Side-chain substitutions in a minibinder against amidophosphoribosyltransferase

The target was amidophosphoribosyltransferase from Streptomyces, possibly a single domain of it.

Target sequence: MTLRCPSCPNTRRPGHYTCSSCWGHLSPTARRRLNIRDAAAFARLRQLHGAIAARTPLPLIEVSP

Starting binder: SMLRRLLRQFRRKAEEIIRRSGSPEVKRLIRELLSIIARNHSEEAFRRIQELIFRAYALAEGDEELQRLIEELWKILIAIIKAVRRMAAS

Nothing was measured in a laboratory: all structures and outcomes were computed predictions.

Step 1. Substituting binder Ile53 to Leu and Glu61 to Lys gave a predicted loss against the starting design. Leu53 only grazed target Phe42, where Ile53 had packed, and Lys61 lost the salt bridge to target Arg12, a like charge. Either change could have been responsible, and neither was kept.

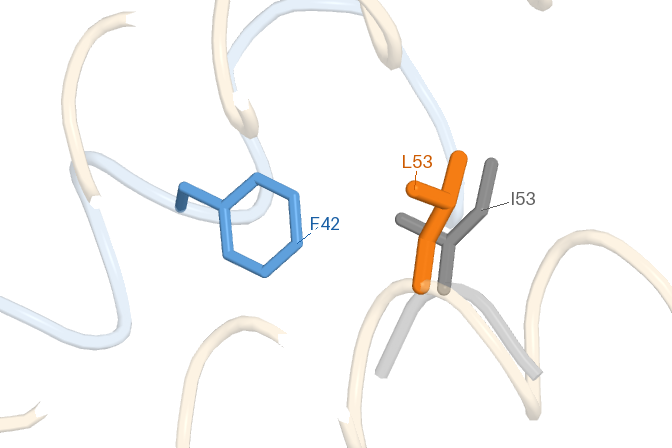
Binder Ile53 to Leu beside target Phe42, with the old side chain gray, the new one orange and the target blue. Dashes in these pictures mark polar contacts in a single prediction; the description keeps to bonds found in a majority of the models.

Step 2. Trp74 to Tyr ranked worse and was set aside. Both rings lay against target Ala41 and Phe42 and hydrogen-bonded to the Asp38 backbone. Tyrosine added a bond to the target's Arg37 backbone but packed against Asp38 instead of Arg37, so the broader indole may have fitted better in this design.

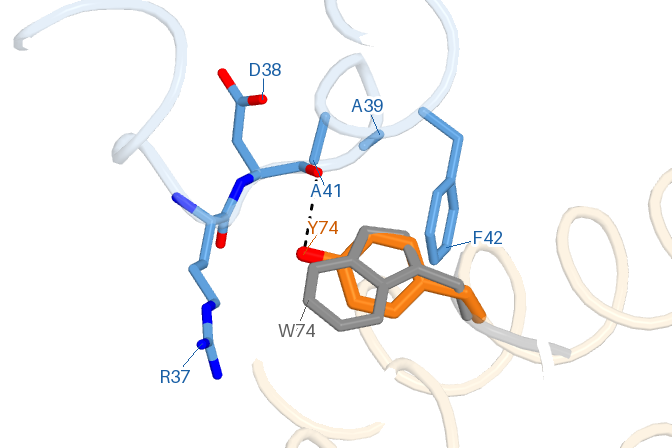
Binder Trp74 to Tyr among target Arg37, Asp38, Ala41 and Phe42.

Step 3. Leu59 to Phe with Ile78 to Leu brought a predicted gain and became the running best. Leu59 had reached only target Met1, whereas the phenyl ring also covered Leu3 and Pro14. Leu78 kept the contact with target Asp38 and added Ala39. Wider nonpolar packing probably helped, though the two contributions could not be separated.

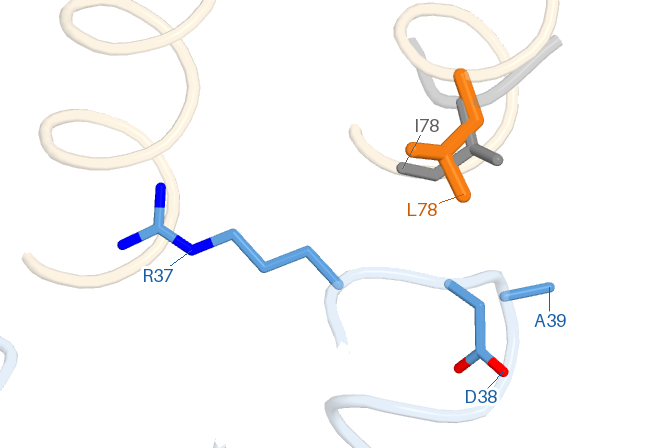
Binder Ile78 to Leu near target Arg37, Asp38 and Ala39.

Step 4. Glu25 to Arg left the prediction essentially unchanged and was not retained. Glutamate had rested against target Met1, while arginine found no lasting partner, suggesting that this contact mattered little.

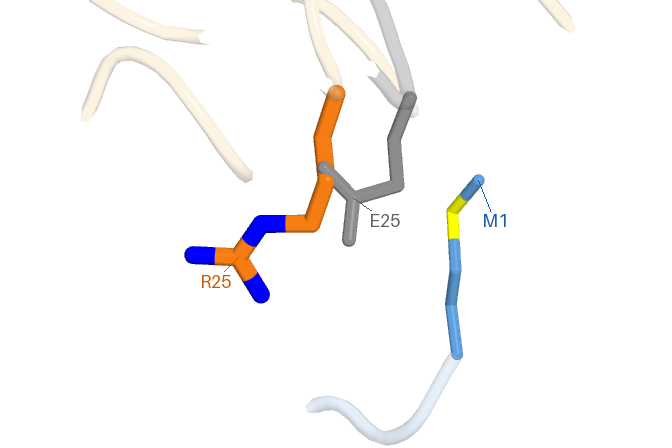
Binder Glu25 to Arg beside target Met1.

Step 5. Ala58 to Asp with Phe59 to Leu scored below the running best and was dropped. Where alanine had made only light contact, Asp58 formed a salt bridge with target Arg12 and a hydrogen bond to the Gly15 backbone. Leu59, however, merely brushed target Leu3, and losing the aromatic packing may have outweighed those additions.

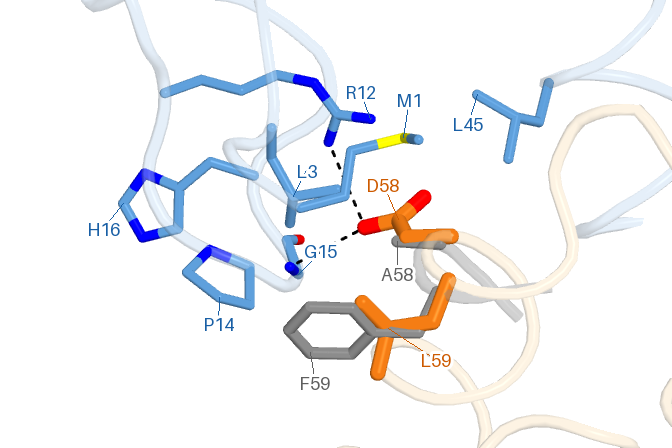
Binder Ala58 to Asp and Phe59 to Leu among target Met1, Leu3, Arg12, Pro14 and Gly15.

Step 6. Arg55 to Gln and Glu61 to Leu together produced a large predicted loss and were discarded. Position 55 let go of target Pro14, and Leu61 traded the salt bridge with target Arg12 for packing against His49. Binder Tyr57 also lost its hydrogen bond to target Arg46. The new nonpolar contact apparently could not compensate.

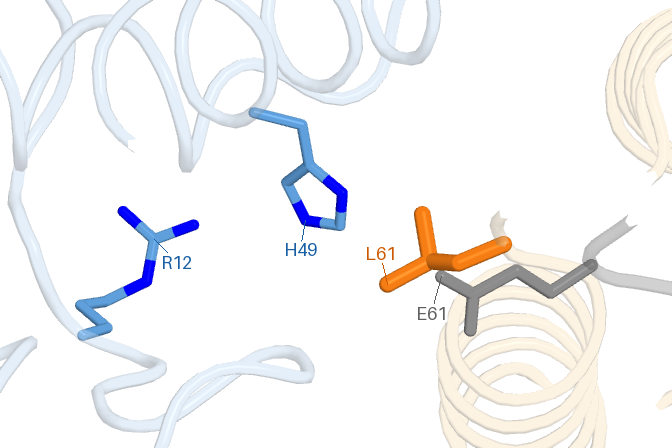
Binder Glu61 to Leu with target Arg12 and His49.

Step 7. With Ala58 to Gly and Leu78 to Arg, the design ranked far worse and was not kept. Gly58 retained only a faint contact with target Leu3. Arg78 bonded to the target's Arg37 backbone but left Ala39, and the bond from binder Tyr57 to target Arg46 disappeared. Glycine may have loosened the third helix, while arginine may have suited a small packing site poorly.

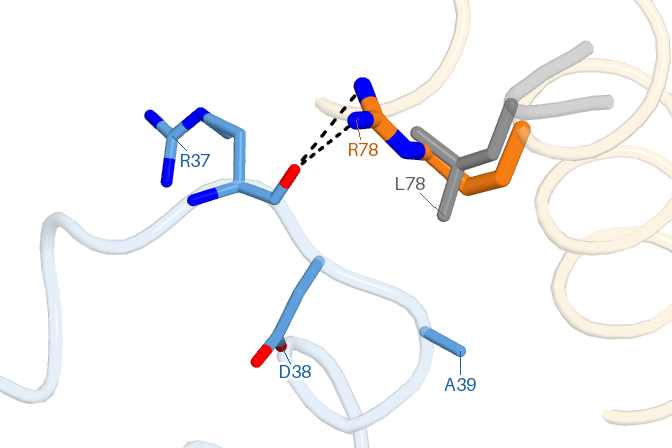
Binder Leu78 to Arg near target Arg37, Asp38 and Ala39.

Step 8. Phe54 to Leu with Arg55 to Asn was predicted to diminish binding, so the running best stood. Leu54 held target Phe42 but lost Tyr17, and binder Glu61 lost its salt bridge. Asn55 stayed on target Pro14 and bonded to the Gly15 backbone, while binder Arg47 and Gln50 engaged target Arg37. These additions seemingly counted for less than the lost aromatic and ionic contacts.

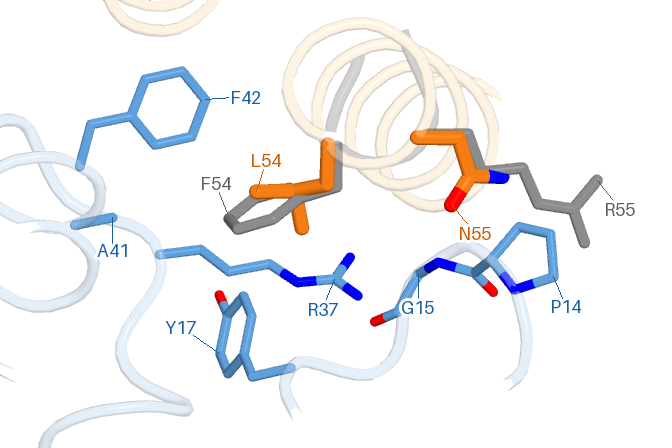
Binder Phe54 to Leu and Arg55 to Asn among target Pro14, Gly15, Tyr17 and Phe42.

Step 9. Glu71 to His came out far behind in the prediction and was rejected. Glutamate had packed against target Phe42 and formed a salt bridge with Arg46, which a mostly neutral histidine would be unlikely to replace. That explanation remained an inference, because the variant could not be placed reliably on the target.

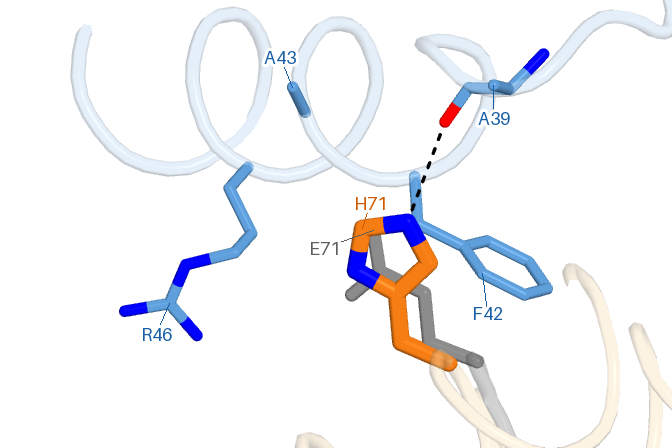
Binder Glu71 to His near target Phe42 and Arg46.

Step 10. Tyr57 to Phe with Ala58 to Tyr scored far below the running best, which stayed in place. Phe57 still lay against target Phe42 and Leu45 but had no hydroxyl for Arg46. Tyr58 reached target Arg12, Tyr17 and Leu45 and bonded to the Tyr17 backbone, yet binder Phe59 slipped off target Pro14. The bulky new ring may have displaced its neighbour.

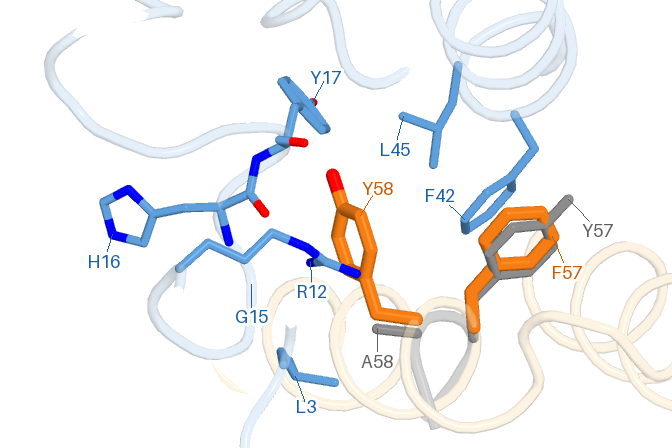
Binder Tyr57 to Phe and Ala58 to Tyr among target Arg12, Tyr17, Phe42 and Leu45.

Step 11. Glu25 to Tyr and Tyr57 to Gln ranked worse as a pair and were dropped. Position 25 still touched target Met1, whereas Gln57 kept target Phe42 but lost Leu45 and the bond to Arg46. The contacts pointed toward position 57, although its effect was not isolated.

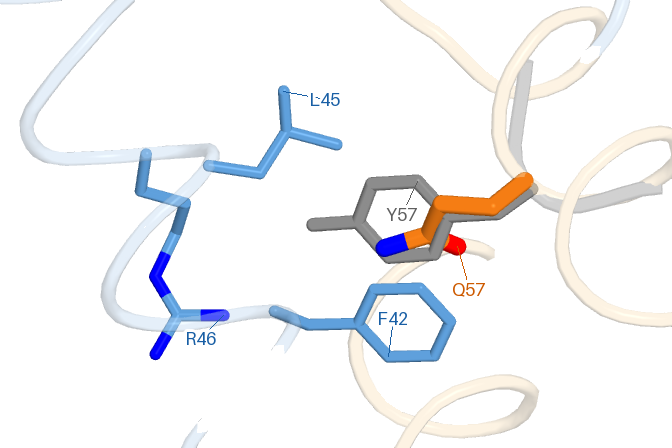
Binder Tyr57 to Gln with target Phe42, Leu45 and Arg46.

Step 12. Ala58 to Val with Leu78 to Lys gave a large predicted loss and went no further. The modelled complex was too uncertain for contacts to explain the result. Branched valine is less favorable in a helix than alanine, and lysine put a charge where leucine had packed against target Asp38 and Ala39, so either might have contributed.

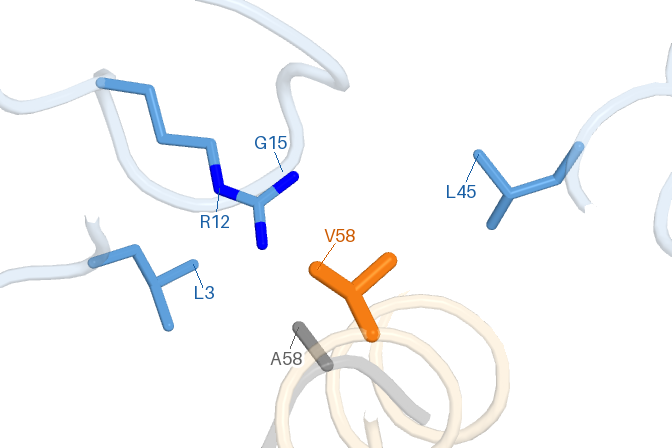
Binder Ala58 to Val near target Leu3, Arg12, Gly15 and Leu45.

Step 13. Gln50 to Asp with Tyr57 to Ile came out about level with the running best and was not adopted. Asp50 turned a glancing contact with target Arg37 into a salt bridge, while Ile57 kept only target Phe42. Binder Ile70 also reached Phe42, and binder Phe54 replaced Trp74 against target Ala41. Gains and losses may have cancelled.

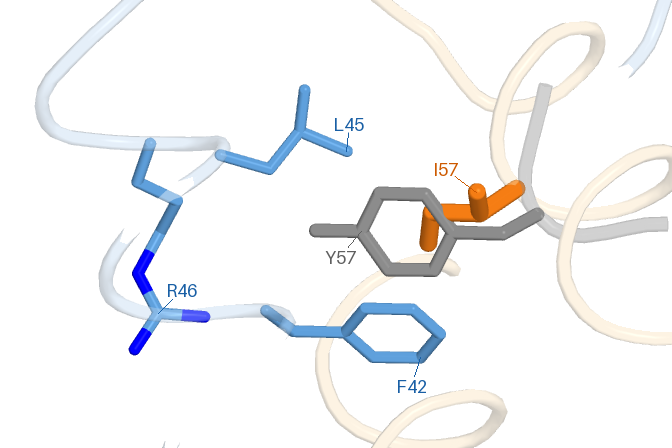
Binder Tyr57 to Ile with target Phe42, Leu45 and Arg46.

Step 14. Ile53 to Phe with Phe59 to Ile was predicted to diminish binding and was set aside. Despite its size, Phe53 made less contact with target Phe42, and Ile59 no longer held target Met1, Leu3 or Pro14. Shape appeared to matter as well as hydrophobicity, and new packing between binder Gln50 and target Arg37 did not make up the difference.

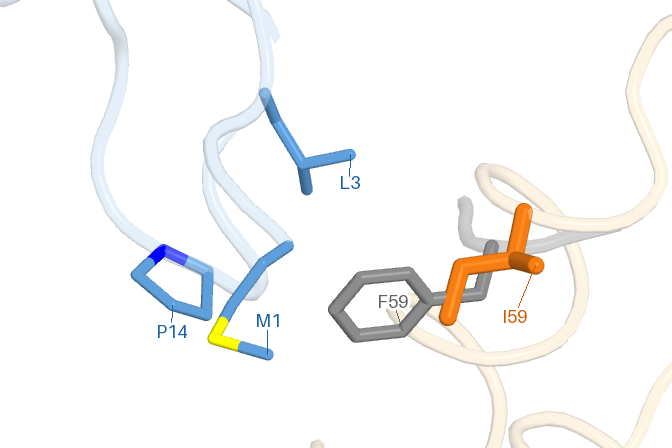
Binder Phe59 to Ile beside target Met1, Leu3 and Pro14.

Step 15. Arg55 to Gln with Trp74 to Tyr came out ahead in the prediction, and both were carried forward. Gln55 kept target Pro14, Tyr74 bonded to the backbone of target Arg37 as well as Asp38, and binder Phe54 gained target Ala41. Tyr74 had made the same contacts when it ranked worse in step 2, so these alone did not explain the gain. Its value may have depended on Gln55 or on the step 3 substitutions, or Gln55 may have supplied the benefit.

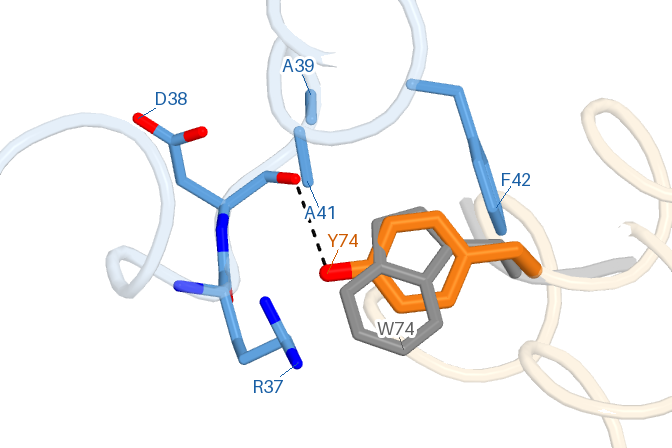
Binder Trp74 to Tyr among target Arg37, Asp38, Ala41 and Phe42.

Step 16. Ala58 to Ser was predicted to boost binding greatly and became the running best. Alanine had only brushed target Leu3 and Gly15, whereas serine hydrogen-bonded to the Gly15 backbone. Aspartate had made such a bond in step 5, but with a charge and without binder Phe59. Serine probably supplied the bond while remaining small enough to preserve nearby packing.

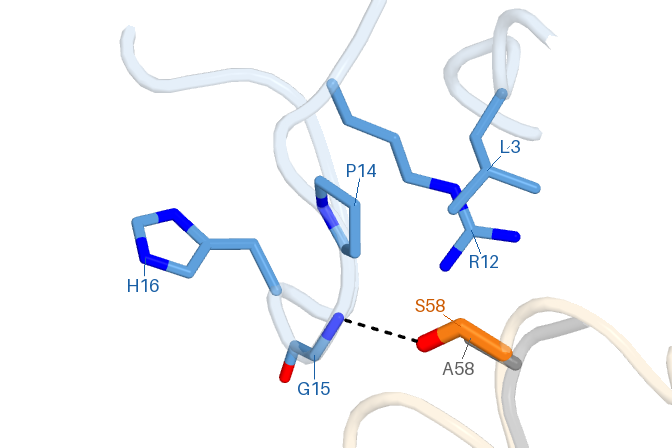
Binder Ala58 to Ser near target Leu3, Arg12, Pro14 and Gly15.

Step 17. Phe54 to Ile scored below the running best and was not kept. Isoleucine retained target Arg37 and Phe42 and gained Gly15, but lost Tyr17 and Ala41, while binder Gln50 left target Arg37. As in step 8, an aliphatic side chain seemed unable to span the surface that the ring had covered.

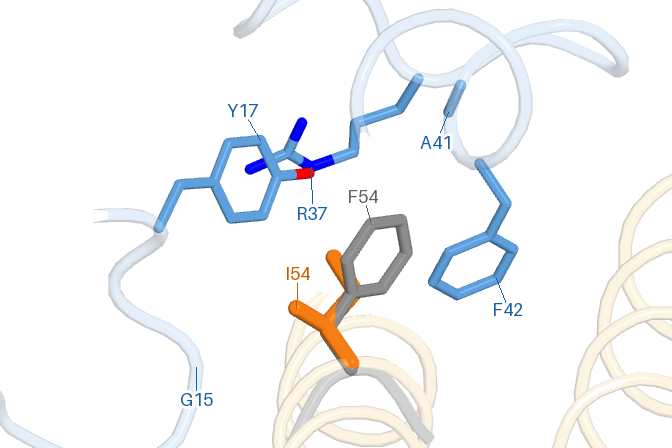
Binder Phe54 to Ile among target Gly15, Tyr17, Arg37, Ala41 and Phe42.

The best design overall came from step 16 and ranked far better than the start, with a confidently predicted interface. It carried Arg55 to Gln, Ala58 to Ser, Leu59 to Phe, Trp74 to Tyr and Ile78 to Leu.

Final binder: SMLRRLLRQFRRKAEEIIRRSGSPEVKRLIRELLSIIARNHSEEAFRRIQELIFQAYSFAEGDEELQRLIEELYKILLAIIKAVRRMAAS

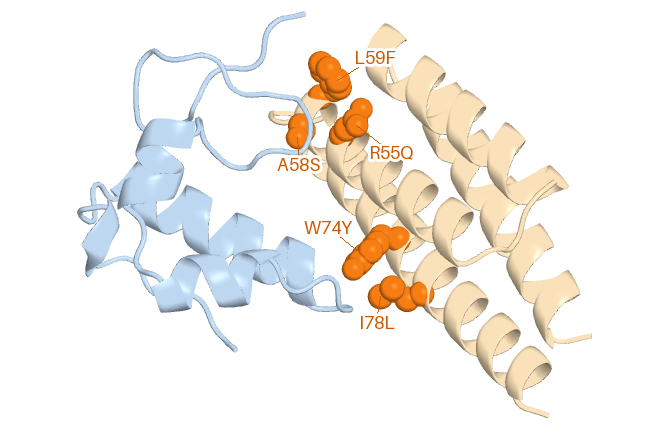
The final complex, with the target pale blue, the binder pale orange and the side chains that differ from the start as orange spheres.

The predictions favored a binder whose third and fourth helices surrounded target Phe42 with Ile53, Phe54, Tyr57, Glu71 and an aromatic residue at 74. They preferred phenylalanine at binder position 54, reaching target Tyr17, and at 59, covering target Met1, Leu3 and Pro14. Binder position 58 did best with a small hydroxyl group for the target's Gly15 backbone. Glutamates at binder positions 61 and 71 complemented target Arg12 and Arg46, and leucine at 78 suited target Asp38 and Ala39. Binder position 25 tolerated a charge reversal, while results at 55, 57 and 74 varied with the accompanying substitutions.

The clearest binder substitutions to avoid in the predictions were Glu71 to His and Phe54 to Ile, each tested alone. Paired substitutions also argued, less directly, against replacing Ile53 or Glu61, against glycine, branching or bulk at 58, against aliphatic residues at 59, and against a positive charge at 78.